The target was propionate CoA-transferase from Desulfobotulus.

Target sequence: MTNPAEEKKLEKRFSYDPEKNRFYVNFENYSIDSERDIHRIEFLVAEQLSHLDKRVDAIVNYENFNIKQDLMQNYTNMVNRLMEHFYAGVTRYTTSASLREELGKSLQQQQVKPNFYSSNEDAERALQP

Starting nanobody, numbered sequentially along the chain: QVQLQESGGGLVQAGGSLRLSCTTSGFTSSLFAVSWFRQAPGEEREFVGAIILSYGLTDYADSVKGRFTISRDNAKNTFYLQMNSLKTEDTAVYYCAAIRPGRGYAARSENYDYWGQGTQVTVSS

Every structure and outcome here is a computed prediction, and none was measured in a laboratory.

## Variant 1: Y55N

The model suggested that Y55N left affinity for the target far lower than before. In the starting design, which served as the first template, this CDR2 tyrosine rested against the target's H85 and F86. With asparagine there, the binder could not be placed reliably. A short amide probably could not replace the broad surface that tyrosine offered those two rings. The template was unchanged.

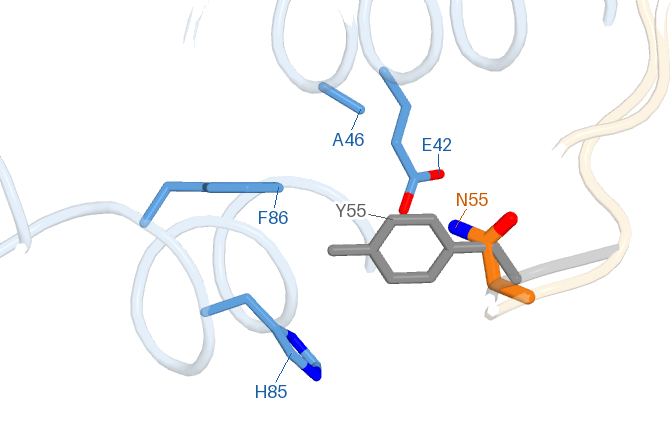
Y55N laid onto the earlier pose, with the old side chain in gray, the new one in orange and target residues E42, A46, H85 and F86 in blue. Each close-up shows one of several predicted models, with close polar atoms joined by dashes; the discussion ignores those that don't recur across predictions.

## Variant 2: L57Q/A106R

The L57Q/A106R variant lost a great deal of predicted affinity. L57 in CDR2 had lain against target H39, E42 and F43, while A106 in CDR3 had touched F43 and hydrogen-bonded through its backbone to target E47. No convincing pose emerged afterward. Either a polar glutamine or a bulky arginine could have spoiled the packing around F43, and both were discarded.

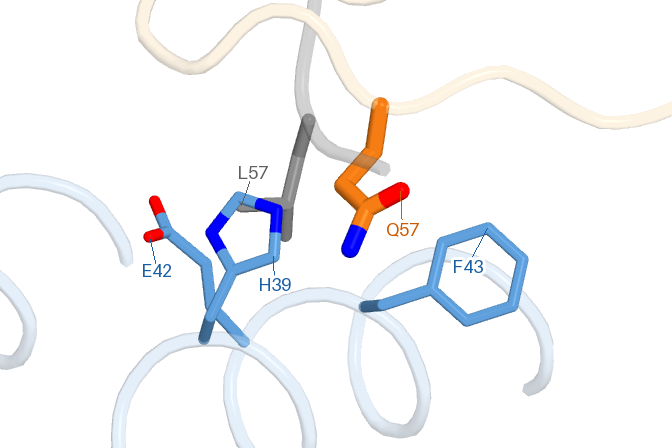
L57Q with target residues H39, E42 and F43.

## Variant 3: Y105E

Y105E was flagged as making little difference to predicted affinity. The CDR3 tyrosine had only grazed target E11, E47 and Q48, so there was probably little to lose. The glutamate sat near the like charge of E11 without an evident net penalty, and the template kept its tyrosine.

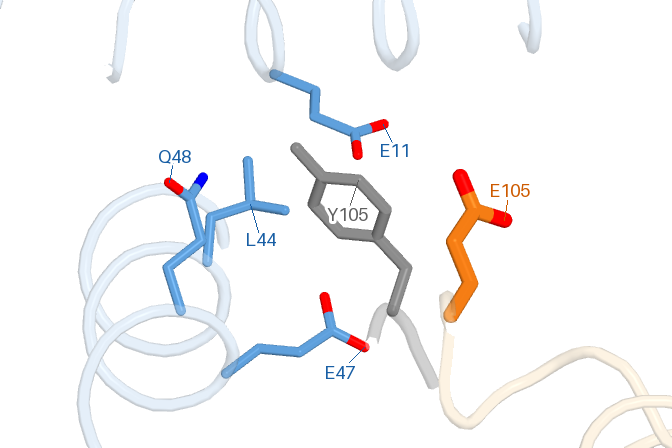
Y105E with target residues E11, L44, E47 and Q48.

## Variant 4: I52W

I52W in the binder was expected to lower affinity sharply. This CDR2 isoleucine had packed against target F43, and the tryptophan version had no dependable pose. A larger hydrophobic residue helps only if there is room for it, and the indole may simply not have fitted. Isoleucine stayed.

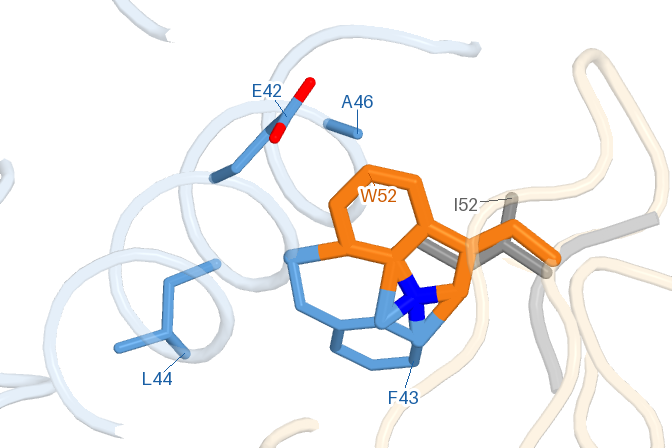
I52W with target residues E42, F43, L44 and A46.

## Variant 5: A107E

Next came A107E, and the result was a tighter predicted binder than the template. The CDR3 alanine had made no lasting contact, whereas glutamate reached target R40 and formed a salt bridge. Binder S54 also gained a hydrogen bond to target S50. Pairing opposite charges from a previously unused position plausibly explained the gain, and this variant became the template.

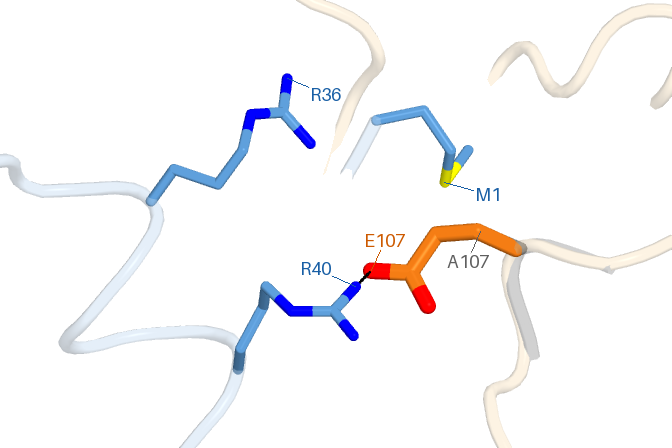
A107E, with the old binder laid onto the new pose, beside target residues M1, R36 and R40.

## Variant 6: Y55H/D59P

The model suggested that Y55H/D59P, both in CDR2, left affinity much lower. In the current template, Y55 hydrogen-bonded to target E42 and packed against E42, A46, H85 and F86. Binder D59 hydrogen-bonded to target H39 and touched both H39 and F43. The variant could not be positioned with confidence. Histidine may have lacked tyrosine's reach, and proline may have distorted the backbone as well as removing a polar side chain. Neither was kept.

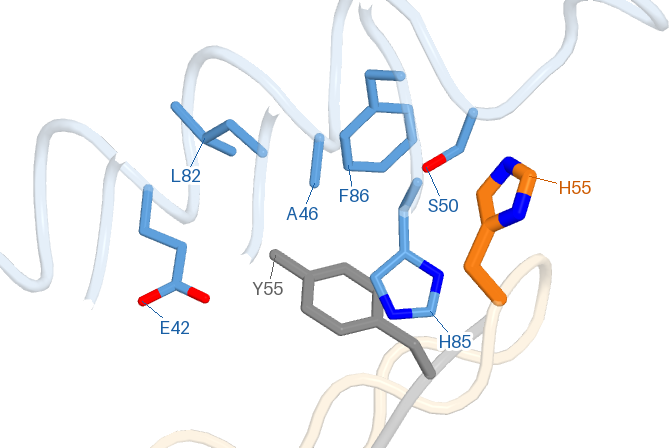
Y55H with target residues E42, A46, S50, L82, H85 and F86.

## Variant 7: S54L

The S54L variant gained predicted affinity. This CDR2 position traded its hydrogen bond with target S50 for nonpolar contact with target F86. New backbone hydrogen bonds also appeared in CDR3, from R103 and G104 to target E47 and from Y105 to target E11. The benefit could therefore have come from covering F86, from better seating of CDR3, or from both. S54L joined A107E in the template.

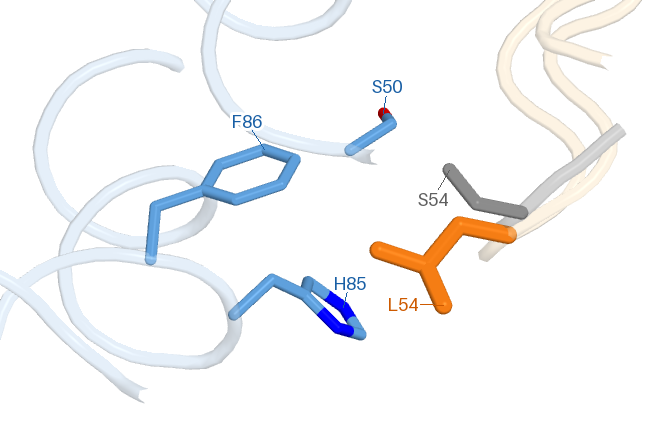
S54L with target residues S50, H85 and F86.

## Variant 8: F32Y/A33I/L54N/Y105F

F32Y/A33I/L54N/Y105F was flagged for a gain in predicted affinity. In CDR1, F32 had touched target F43, A46 and E47, but Y32 held no steady contact, and I33 merely brushed E47 where alanine had been idle. In CDR2, N54 gave up leucine's contact with target F86 to sit against S50, hydrogen-bonding to its side chain and backbone. In CDR3, F105 retained target E11 and L44 and added E47, but lost E7, L10 and the backbone bond to E11.

The whole pose shifted as well. Binder I52, Y55 and L57 picked up packing against target E47, A46 and H39, respectively, while binder D59 let go of H39 and framework K65 lost a salt bridge to target E35. CDR2 may have settled more snugly, although no single mutation could be credited. All four entered the template.

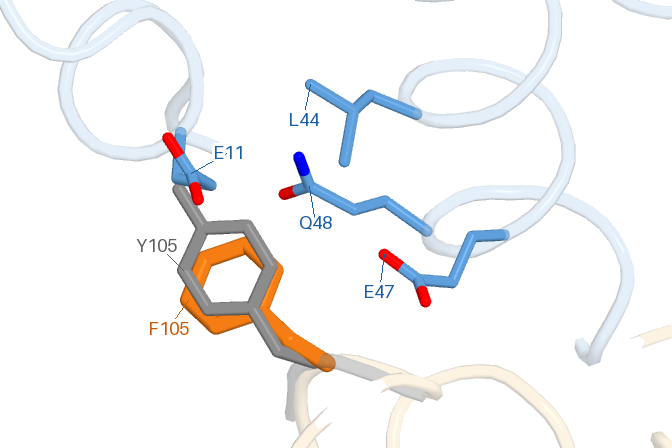
Y105F, with the old binder laid onto the new pose, beside target residues E11, L44, E47 and Q48.

## Variant 9: Y55D/L57I

Y55D/L57I was expected to reduce affinity severely. Between them, these CDR2 residues had covered target H39, E42, F43, A46, H85 and F86, and no reliable pose survived their replacement. Aspartate removed the ring and would have brought negative charge near E42, while isoleucine moved a branch closer to the backbone. Variant 1 made the lost tyrosine the likelier cause, without clearing L57I. The template stood.

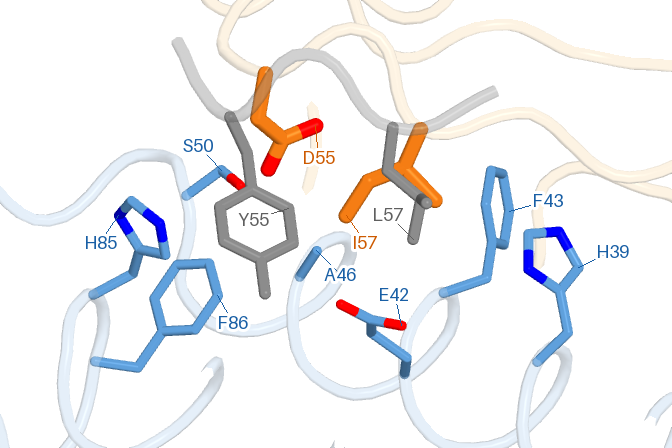
Y55D/L57I with target residues H39, E42, F43, A46, S50, H85 and F86.

## Variant 10: I33A/F105R/A106M/E107A

With I33A/F105R/A106M/E107A, the result was a far looser predicted binder than the template. In CDR3, R105 formed salt bridges with target E7, E11 and E47 but lost phenylalanine's contact with L44. M106 preserved alanine's contacts and added packing against E47, while A107 gave up the salt bridge to target R40. Binder positions 33 and 52 lost touch with E47, although N54 and D59 gained hydrogen bonds to target H85 and H39, respectively.

The contacts alone did not explain so large a drop. Losing the R40 pairing may have contributed, and exposed salt bridges like the new ones often repay little of the cost of displacing water. The set was dropped.

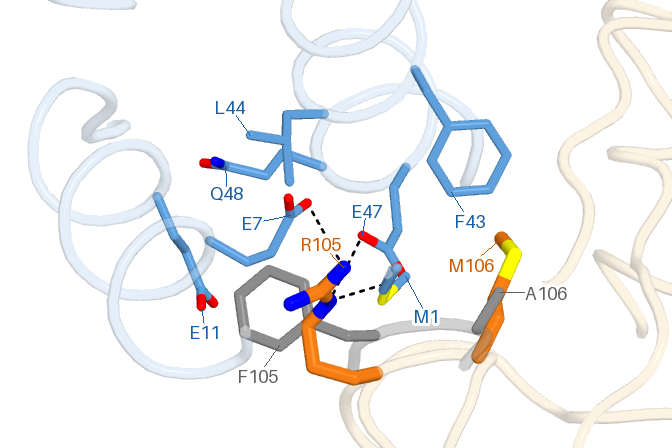
F105R/A106M with target residues M1, E7, E11, F43, L44, E47 and Q48.

## Variant 11: Y55R/P101Q

The model suggested that Y55R/P101Q left affinity far below the template's. R55 still lay against target H85 and F86 and hydrogen-bonded to H85, but no longer engaged E42 or A46. In CDR3, Q101 lost proline's contact with target H51. Binder Y32 gained a hydrogen bond to the A46 backbone, yet N54 stopped packing against target S50, and L57 left H39 and E42. The loosening seemed to spread along CDR2, though either mutation could have contributed. Neither was retained.

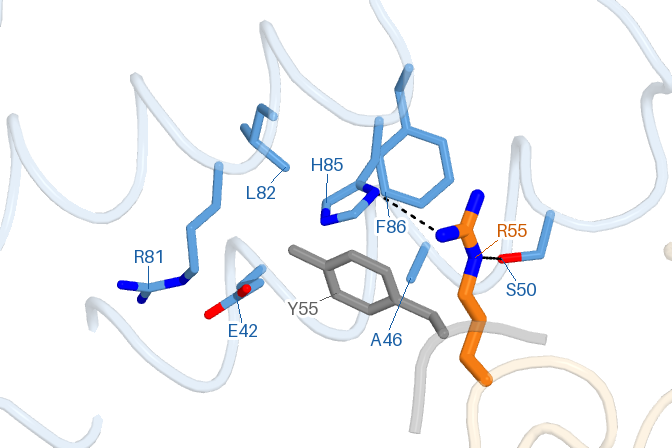
Y55R with target residues E42, A46, S50, R81, L82, H85 and F86.

## Variant 12: G104S

The G104S variant kept about the same predicted affinity. The CDR3 glycine had skimmed target E47, and serine only skimmed E47 and Q48, as might be expected at the rim of an interface. Binder Y32 gained contacts with target A46 and E47, and F105 a backbone hydrogen bond to E47, but these brought no clear advantage. Glycine remained in the template.

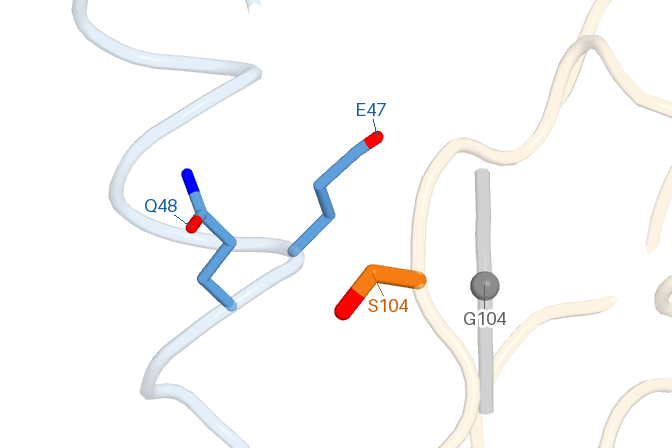
G104S with target residues E47 and Q48.

## Variant 13: A106G/E107P

A106G/E107P in CDR3 was expected to lower affinity greatly. G106 kept the backbone hydrogen bond to target E47 but, lacking alanine's methyl group, no longer touched F43. P107 exchanged the salt bridge with target R40 for contact with target M1. Elsewhere, binder I33 settled against E47, and binder R108 approached the like charge of target K8. The lost F43 and R40 contacts probably mattered, as might the altered loop flexibility. The template was retained.

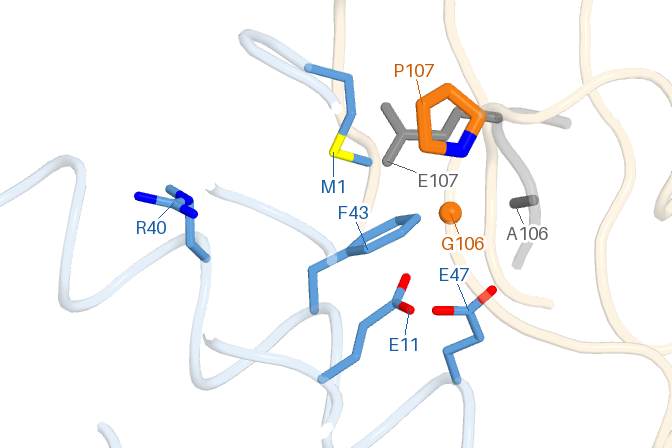
A106G/E107P with target residues M1, E11, R40, F43 and E47.

## Variant 14: L57M/F105L

L57M/F105L was evaluated next and gave a tighter predicted binder than the template. M57 in CDR2 touched the same target residues as leucine had: H39, E42 and F43. L105 in CDR3 kept target E11 but gave up L44 and E47. Flexible methionine may have fitted its site more closely, but the contacts offered no clear explanation. Both mutations were carried forward.

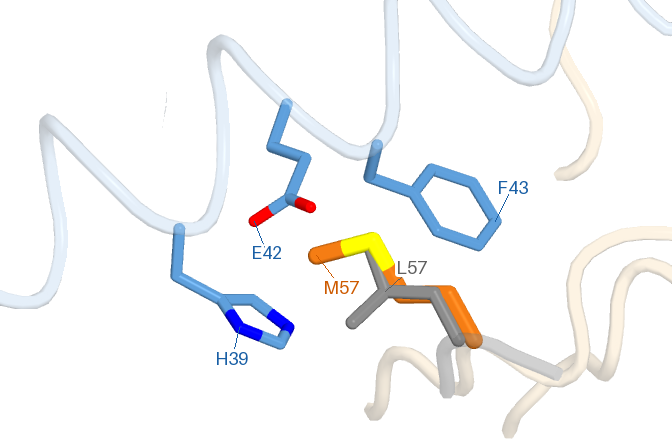
L57M with target residues H39, E42 and F43.

## Variant 15: Y55M

The model suggested that Y55M left affinity much lower than before. Methionine touched target A46, S50 and F86 but lost tyrosine's contacts with H85 and E42, including the hydrogen bond. Binder A106 also came away from target F43. Hydrophobicity alone therefore seemed insufficient at this CDR2 position, where tyrosine supplied both a flat ring and a polar tip. The template kept Y55.

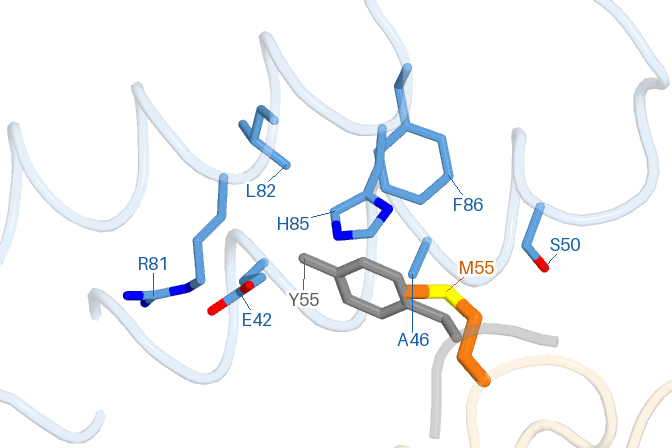
Y55M with target residues E42, A46, S50, R81, L82, H85 and F86.

## Variant 16: N54D/M57L/L105I/E107A

The N54D/M57L/L105I/E107A variant lost predicted affinity. In CDR2, D54 no longer hydrogen-bonded to the backbone of target S50, perhaps because aspartate lacks asparagine's donor group. In CDR3, A107 lost the salt bridge to target R40, and R108 again neared target K8. L57 and I105 kept their predecessors' partners. The missing polar contacts were plausible causes, although neither was tested alone, and the variant was set aside.

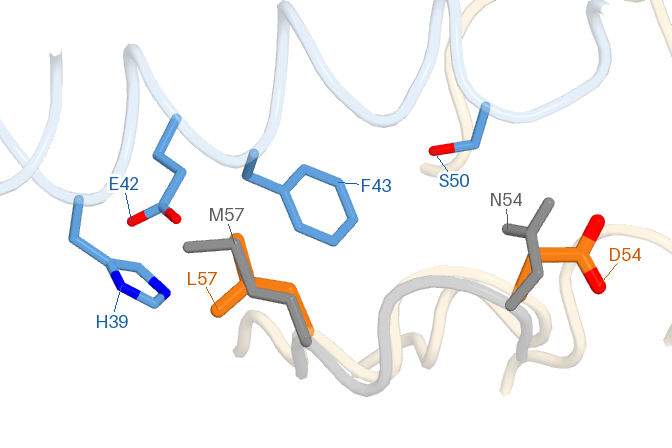
N54D/M57L with target residues H39, E42, F43 and S50.

## The final design

The best design was variant 14, which carried F32Y/A33I/S54N/L57M/Y105L/A107E relative to the start. It was predicted to bind far better than the starting nanobody, with a confidently modelled interface.

Final sequence: QVQLQESGGGLVQAGGSLRLSCTTSGFTSSLYIVSWFRQAPGEEREFVGAIILNYGMTDYADSVKGRFTISRDNAKNTFYLQMNSLKTEDTAVYYCAAIRPGRGLAERSENYDYWGQGTQVTVSS

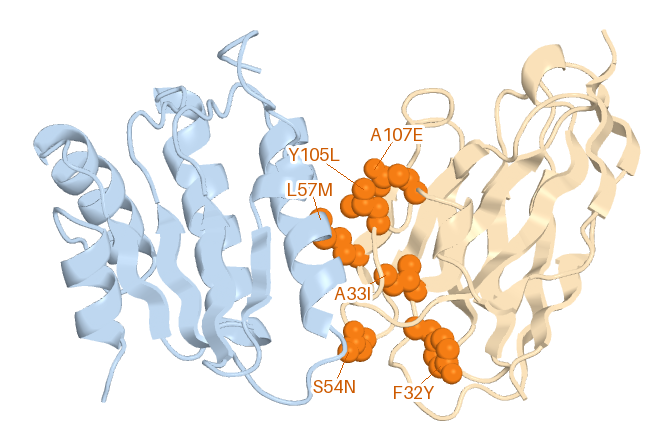
The final complex, with the target in pale blue, the binder in pale orange and the side chains that differ from the start as orange spheres.

## What this target wants from a binder

The predictions favored close packing around target F43 by modestly sized nonpolar side chains: isoleucine at binder position 52, methionine or leucine at 57, and alanine at 106, whose backbone also bonded to target E47. The best-supported preference was for tyrosine at 55, spanning target E42, A46, H85 and F86. Every variant that replaced it fared far worse, including those with asparagine or methionine as the only change.

Around that core, the predictions favored acidic residues facing the target's arginines, with E107 paired to R40 and, in the final design, D59 to R36 and R40. Binder position 54 accepted either leucine against target F86 or asparagine bonded to S50, and P101 provided contact with target H51. Positions 104 and 105 appeared more tolerant.

The predictions argued against replacing Y55 or putting tryptophan's bulk at 52. Less directly, because other mutations came along, they also disfavored glutamine at 57, proline at 59, aspartate at 54, enlarging or shrinking A106, and removing the charge of E107. Extra salt bridges to the target's acidic edge did not, on this evidence, guarantee higher predicted affinity.